A nanobody against indolepyruvate oxidoreductase subunit beta

The site on indolepyruvate oxidoreductase subunit beta mixes leucines, valines and aromatic rings with charged side chains of both signs. A binder has to cover the nonpolar surface while leaving each nearby charge either solvated or paired.

Target sequence: MKKPKEFNIVAIGTGGQGILTLTFIIAEAALRQGYDVKTSELHGLAQRGGSVSCHIRFGKKIYSPIVRESEANLIIALEPLEALRACYYGSKENGTVILFNTFPIVPLSVSILKESYPSLEKIENVLKEFSLKVIPINATEIAKKELGKGVFANVFMLGYAFGLNLIPIEKKNLEEGIKEVVKEKYLESNLRAFELGVEKAKS

Starting nanobody: QVQLQESGGGLVEAGGSLRLSCLGSGLVSRITEMGWFRQAPGKEREFVASILFLLDIPNYADSVKGRFTISRDNAKNTVYLQMSSLKPEDTAVYYCAGLLRRGEIVWGQGTQVTVSS

Backbone model:
Amino acid sequence: MKKPKEFNIVAIGTGGQGILTLTFIIAEAALRQGYDVKTSELHGLAQRGGSVSCHIRFGKKIYSPIVRESEANLIIALEPLEALRACYYGSKENGTVILFNTFPIVPLSVSILKESYPSLEKIENVLKEFSLKVIPINATEIAKKELGKGVFANVFMLGYAFGLNLIPIEKKNLEEGIKEVVKEKYLESNLRAFELGVEKAKS
Amino acid sequence: QVQLQESGGGLVEAGGSLRLSCLGSGLVSRITEMGWFRQAPGKEREFVASILFLLDIPNYADSVKGRFTISRDNAKNTVYLQMSSLKPEDTAVYYCAGLLRRGEIVWGQGTQVTVSS
Repeated sequence: MKKPKEFNIVAIGTGGQGILTLTFIIAEAALRQGYDVKTSELHGLAQRGGSVSCHIRFGKKIYSPIVRESEANLIIALEPLEALRACYYGSKENGTVILFNTFPIVPLSVSILKESYPSLEKIENVLKEFSLKVIPINATEIAKKELGKGVFANVFMLGYAFGLNLIPIEKKNLEEGIKEVVKEKYLESNLRAFELGVEKAKS
Repeated sequence: QVQLQESGGGLVEAGGSLRLSCLGSGLVSRITEMGWFRQAPGKEREFVASILFLLDIPNYADSVKGRFTISRDNAKNTVYLQMSSLKPEDTAVYYCAGLLRRGEIVWGQGTQVTVSS
């Protein structure tokens, strides 16, 4: 595992998907690995249902909490449409990987009209213009099936990213990050979600 | 150095229609999403509608669904809000907003919409 001078992650989704929890886990894990770490939280214009993006930067020395345009190494999107809001932080030239959960959360306003939510194919085609690689996974469906609840999709995605060698943080430190951030009541389920993601990346 | 200018406001009877326009100027290539907010006297500014520039994906507040349509003309750097079936409750100052790639929000100066009964 290479130790980069700087690694930039944008995590994005809607409220209730645990984007902040995911961000705090990664930040804690990076700190334990000896990196300097900065994070920031950004919200979208609509704020309904609420678009949430978090920037996580870690490395030898980090001067700003915000990922610069085109400079994300990894974009983790927990909702397919929300991935479009983050894609300007990626670029094919800089080797950005976009890992996105294919399970849509259609807002009530869009679900009434339905015709306004783009197909996964259209979304993926746009994402390819901003990345070297686009990796779809239905994390919500897998989490529902294997763990009983889709809410664990965020930590599953982290395990999947680790198992695909997309995040330069040791497994032990990611697990300790989960233990530090997640409430004791939910700890066992989140550690299982993480390991399920790691296992799924190997199959 | 993005500037937004609204137009198209005015007085209209209930059940009528208006089209608001928002013209972007300056570094408009930095805009990723544009939308409309409104503020009635004594109330907080509330979201009305937005359009995400990648794939032109609209989003609407519940109170305006089915009555308002947001669209854009990329060649003119203009976003439109077509308002129909207007109600007195739609009376407000309507503000155009633009979301920049780095998360900054730019606001226009507002245009008055008054719906009489």

All structures and binding outcomes here come from computation, not from measurement. Numbering runs sequentially along each chain and follows no antibody scheme. Mutations are always in the binder, and each variant is built on and compared with the reference, meaning the best design so far.

At the start, the binder's CDR2 lies against target helix residues including L81, L84 and V126. Binder E33, F37, L99 and I105 gather around target L45, which sits in a loop. Salt bridges join binder E33 to target R85 and binder R101 to target E69.

The L54R+R102N variant, with changes in CDR2 and CDR3, is compared with the starting reference, and its binding is predicted to be worse. Binder L54 rests against target L84, Y88 and V126. The arginine keeps L84 and V126 but trades Y88 for target F130, and binder L52 loses touch with target L84. Binder N102 removes a like-charge approach to target R68 and only grazes target L42, I66 and Y89. Disturbed CDR2 packing may outweigh the electrostatic relief, though this pair alone cannot separate the two.

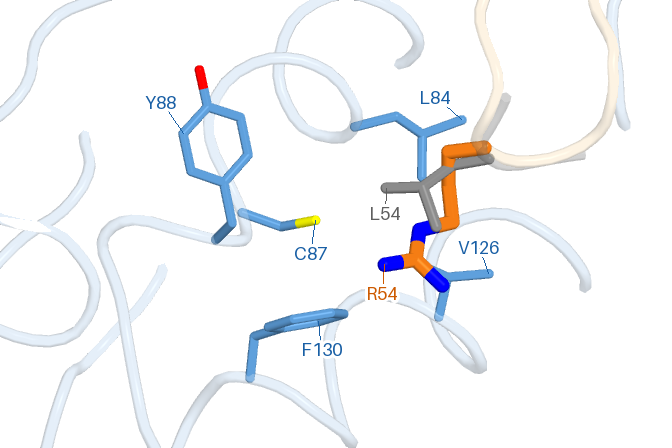
L54R, with the old side chain in gray, the new one in orange, and target residues including L84, Y88, V126 and F130 in blue. Throughout, dashed lines are the polar contacts of just the one model drawn; the text goes by what most predictions agree on, which may be fewer bonds.

With L54R alone, the computed binding verdict is that it worsens. The arginine lies against target L84 and F130, giving up the leucine's contacts with target Y88 and V126, and binder L52 again comes away from target L84. The mutation is therefore unfavorable by itself in this background, probably because it brings a charge onto a nonpolar patch without finding an acidic partner.

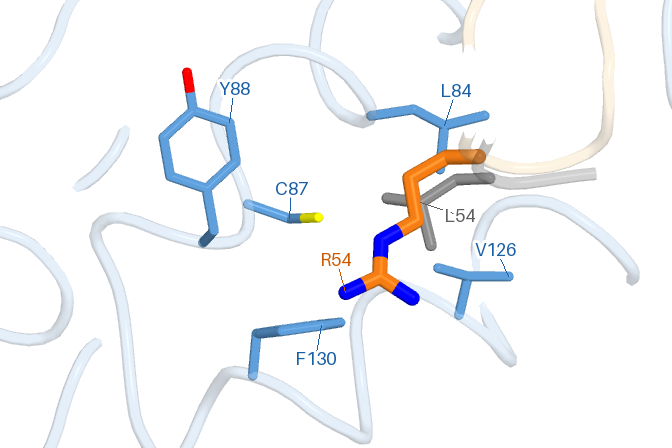
L54R beside target L84, C87, Y88, V126 and F130.

After E33T in CDR1, the modelled interface is far less stable. Binder E33 touches target L45 while pairing with target R85. Threonine is shorter and neutral, so it is unlikely to do both jobs. The variant cannot be placed reliably on the target, which leaves loss of the salt bridge as an inferred cause.

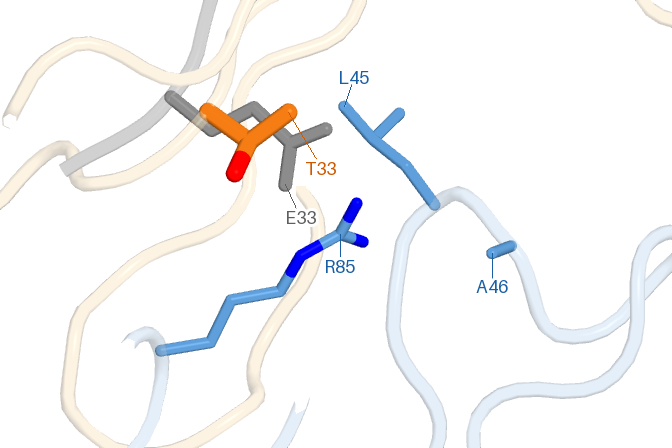
E33T near target L45, A46 and R85.

With N59Q in CDR2, predicted binding goes up. Binder N59 hydrogen-bonds to target S109, whereas the glutamine lies against V110 and I112 in the same target loop. Its extra methylene plausibly gives it the reach to cover these nonpolar side chains. Binder R102 also no longer sits close to target R68, which may help. N59Q is carried forward in the new reference.

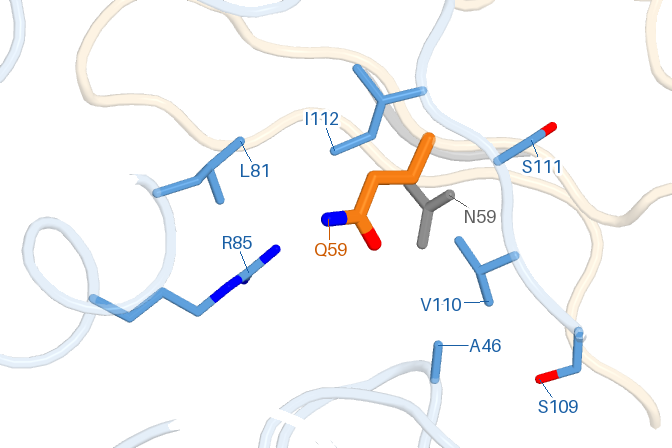
N59Q with target S109, V110, S111, I112 and R85.

After P58Q in CDR2, the binder is expected to show about the same affinity as the reference. The proline contacts target S116, while the glutamine only brushes target S111, I112, L113 and S116. Elsewhere, hydrogen bonds form from binder Q59 to target R85 and from binder D62 to target S111, which binder K65 also meets. Against that, binder L54 loses target L84 and binder L55 loses target K122. The gains and losses appear to cancel, and P58 stays.

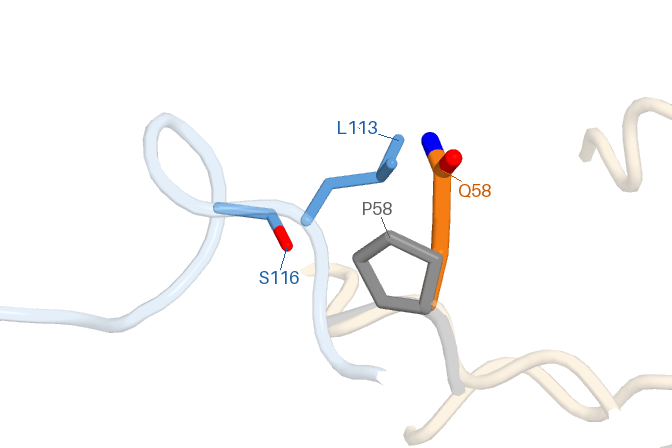
P58Q next to target L113 and S116.

Set against the reference, E33I+L52T is predicted to bind far worse. In the reference, binder E33 pairs with target R85, and L52 in CDR2 leans on target L84 and R85. Isoleucine removes the charge and threonine shrinks the nonpolar surface, so both could weaken the hold around that arginine. No dependable bound structure emerges, and the loss cannot be divided between them.

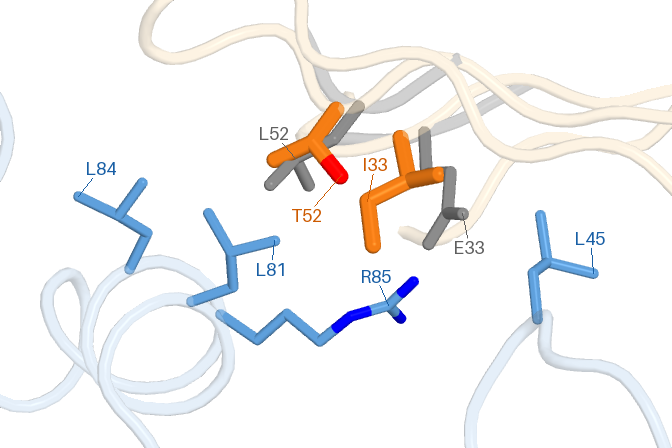
E33I+L52T among target L45, L81, L84 and R85.

For E33Y, the verdict on predicted binding is much worsened. Tyrosine offers a ring that might cover target L45 and a hydroxyl that can hydrogen-bond, but it has no negative charge for target R85. The model gives no trustworthy placement from which to read new contacts. Added bulk seems to be no replacement for the carboxylate.

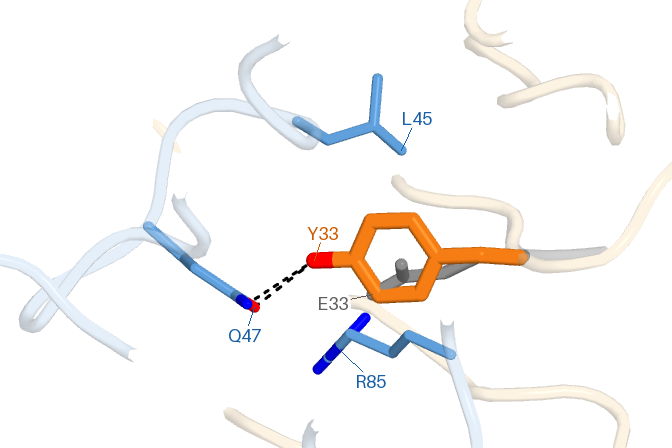
E33Y with target L45, Q47 and R85.

The interface after E33P is expected to be far less stable. Proline lacks both the reach and the charge with which glutamate engages target L45 and R85, and it also restricts the backbone and removes an amide hydrogen. The bound arrangement is again uncertain. Chemically diverse replacements fare similarly at this position, which points to the missing acid as their common problem.

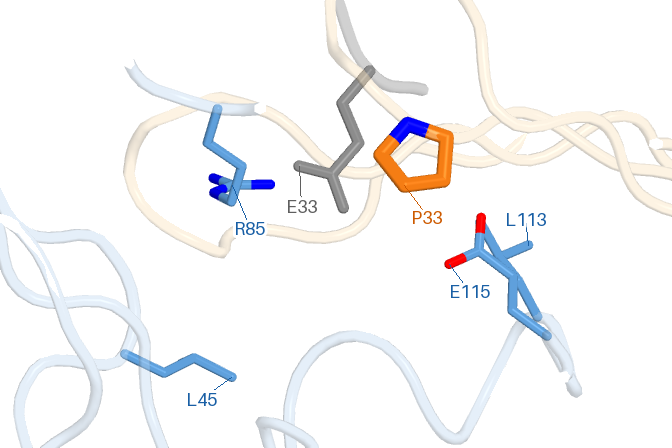
E33P with target L45, R85, L113 and E115.

With L52Y+I57L, both in CDR2, computed binding drops sharply. Binder L52 normally fits against target L84 and R85, and binder I57 against target L81 and P118. A tyrosine may be too large for the first space, and leucine's different branching may suit the second poorly. With no reliable model of the complex and neither mutation tested alone, both ideas remain conjecture.

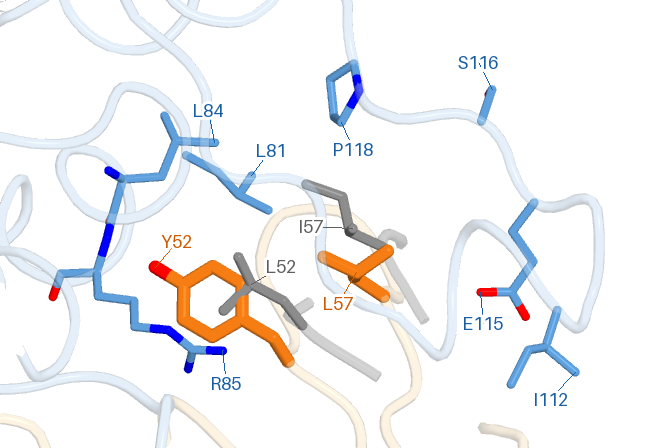
L52Y+I57L amid target residues including L81, L84, R85 and P118.

After L54E+I105L, in CDR2 and CDR3, the binder is predicted to lose affinity relative to the reference. Binder E54 keeps target V126 and hydrogen-bonds to target Y88, but it gives up target L84 and comes close to the like charge of target E129. Binder L105 touches target L45 just as the isoleucine does, and binder Q59 gains a hydrogen bond to target R85. Repulsion and reduced packing at position 54 are the likelier causes, although I105L cannot be excluded.

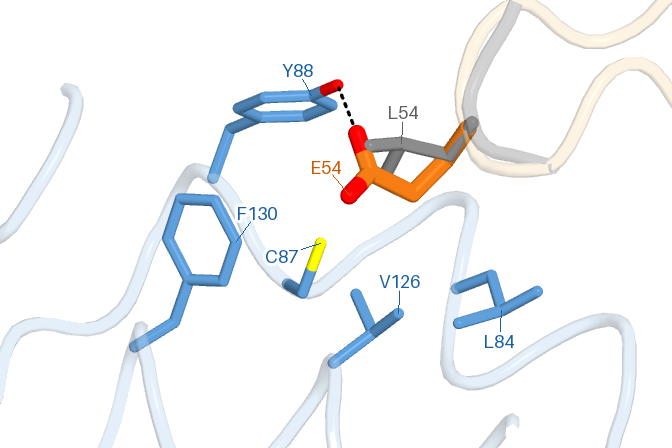
L54E beside target L84, Y88, V126 and F130.

The T32I+G103F variant is weighed against the reference, and its modelled binding is better. In CDR1, binder I32 retains the threonine's contact with target Y88 and adds target R85. In CDR3, G103 has no lasting contact, whereas the phenylalanine settles against target L42, H43, G44, S53 and R85. Binder L55 also gains target I123, and binder L99 gains target G44. Filling unused space with a ring is an attractive explanation, but the improvement belongs to the pair. Both mutations join N59Q in the reference.

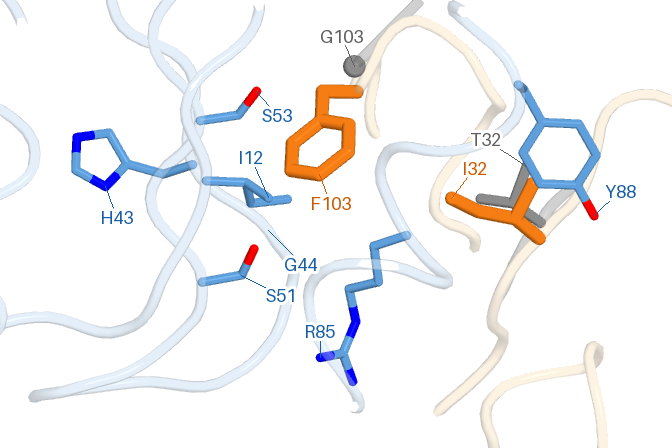
T32I+G103F with target I12, H43, G44, S51, S53, R85 and Y88.

For E33Y+F103S, the predicted verdict is a large deterioration in binding. Binder Y33 touches target L45 and R85 and hydrogen-bonds to the L45 backbone, but the salt bridge is gone. Binder S103 gives up the ring's broad contact and merely skims target L42 and Y89. Binder R101 also loses its backbone hydrogen bond to target Y89. A new salt bridge from binder R30 to target E69 and a contact between binder A97 and target L45 apparently cannot compensate. Earlier results implicate E33Y, so the serine's own cost is unknown.

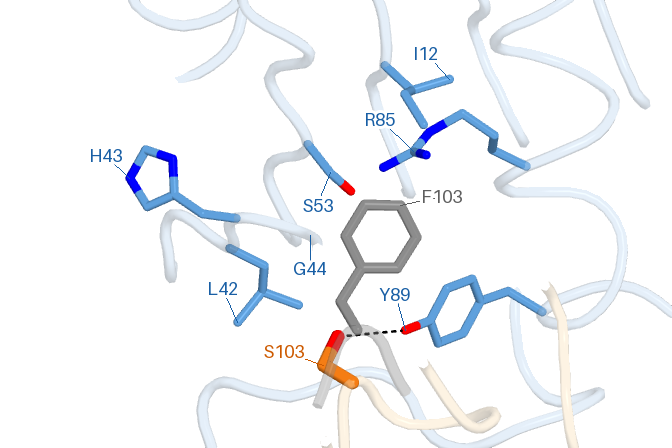
F103S with target residues including L42, H43, G44, R85 and Y89.

With P58F, the modelled interface is about as stable as before. The phenylalanine contacts target S116, as the proline does, and finds no further partner. The backbone hydrogen bond to target Y89 passes from binder R101 to R102. Taken with P58Q, this suggests a tolerant position where a larger side chain has little to gain. The reference keeps its proline.

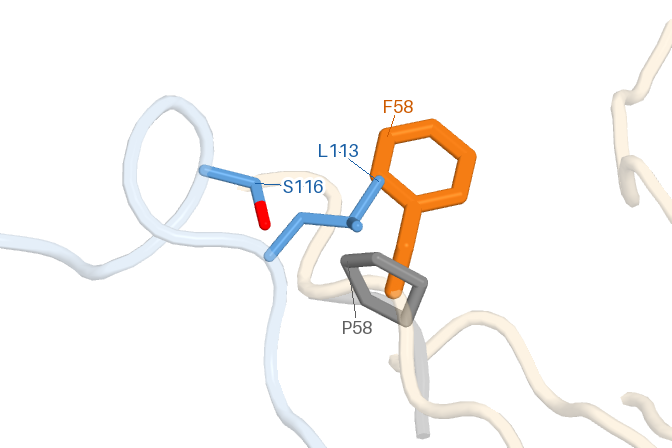
P58F next to target L113 and S116.

With L55G in CDR2, expected binding falls steeply. Binder L55 nestles among target P118, K122, I123 and V126, while glycine retains only a faint contact with K122. Binder L52 picks up target L81, apparently with little benefit. Removing the side chain probably leaves a largely nonpolar patch uncovered, and glycine may also loosen the loop.

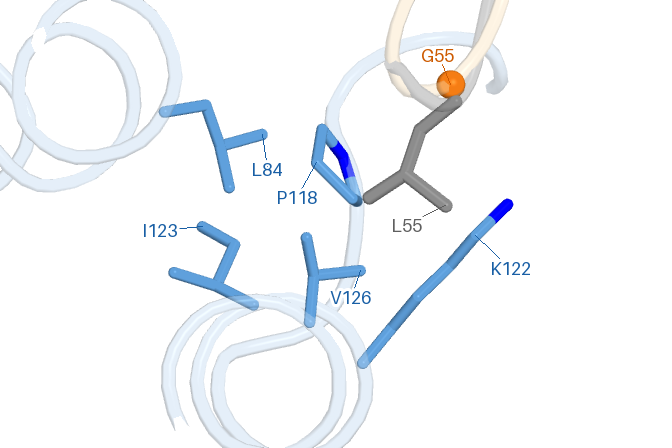
L55G among target L84, P118, K122, I123 and V126.

After I32Y+R101N, in CDR1 and CDR3, the binder shows a large predicted loss in affinity. Binder Y32 keeps target Y88 but loses target R85. Binder R101 has a salt bridge to target E69, contact with target Y88 and a backbone hydrogen bond to target Y89; the asparagine offers only a hydrogen bond to E69. Binder L54, L55 and L99 lose target L84, I123 and G44 respectively, while binder F47 gains target L45 and binder F103 gains target Y89. Losing the ion pair plausibly matters, but the bulkier residue at 32 may contribute too.

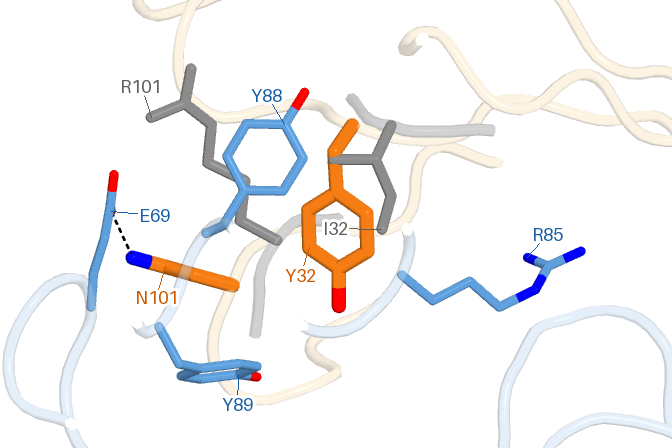
I32Y+R101N with target E69, R85, Y88 and Y89.

L54R+R102N is tested on the reference carrying T32I+N59Q+G103F, and its binding is predicted to be better. Binder R54 gives up the leucine's contacts with target L84 and Y88, keeps target V126 and forms a salt bridge with target E129. Binder N102 replaces a loosely engaged arginine and takes over from R101 the backbone hydrogen bond to target Y89. Binder R30 pairs with target E69, and binder F103 extends to target Y89. The same mutations are unfavorable in the starting design, where R54 finds no acidic partner. The intervening changes may seat the binder so that it can reach target E129, though the contacts do not show how, and neither mutation is isolated here. Both are kept.

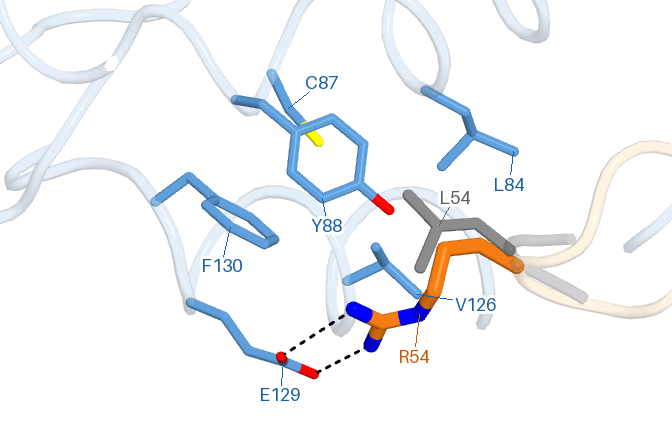
L54R beside target L84, Y88, V126, E129 and F130.

The best design overall is T32I+L54R+N59Q+R102N+G103F. It is predicted to bind far better than the starting nanobody, and its interface is modelled with confidence.

Final sequence: QVQLQESGGGLVEAGGSLRLSCLGSGLVSRIIEMGWFRQAPGKEREFVASILFRLDIPQYADSVKGRFTISRDNAKNTVYLQMSSLKPEDTAVYYCAGLLRNFEIVWGQGTQVTVSS

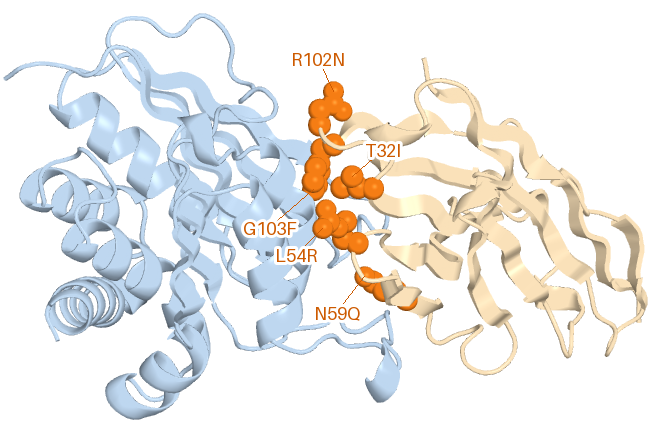
The whole final complex, with the target in pale blue, the binder in pale orange and the side chains that differ from the start as orange spheres.

Against this target, the predictions favor close nonpolar packing combined with paired charges. The strongest evidence is for glutamate at binder position 33, facing target R85, and leucine at 55, covering the patch around target I123 and V126. With less certainty, since they were changed only in pairs, the favored binder residues include arginine at 101 for target E69, aliphatic side chains at 32, 52 and 57, and phenylalanine at 103 against the target's strands. Glutamine is preferred to asparagine at binder position 59, where it reaches target V110 and I112. Binder F37, L99 and I105 supply a nonpolar surround for target L45, while position 58 tolerates the changes tried.

The predictions argue against removing the acid at binder position 33 or stripping the side chain from 55, and more tentatively against an acid at 54 near target E129. Arginine at 54, accompanied by asparagine at 102, is favored only in the background where it pairs with that glutamate, so a rejected mutation can merit another test once the rest of the interface has changed.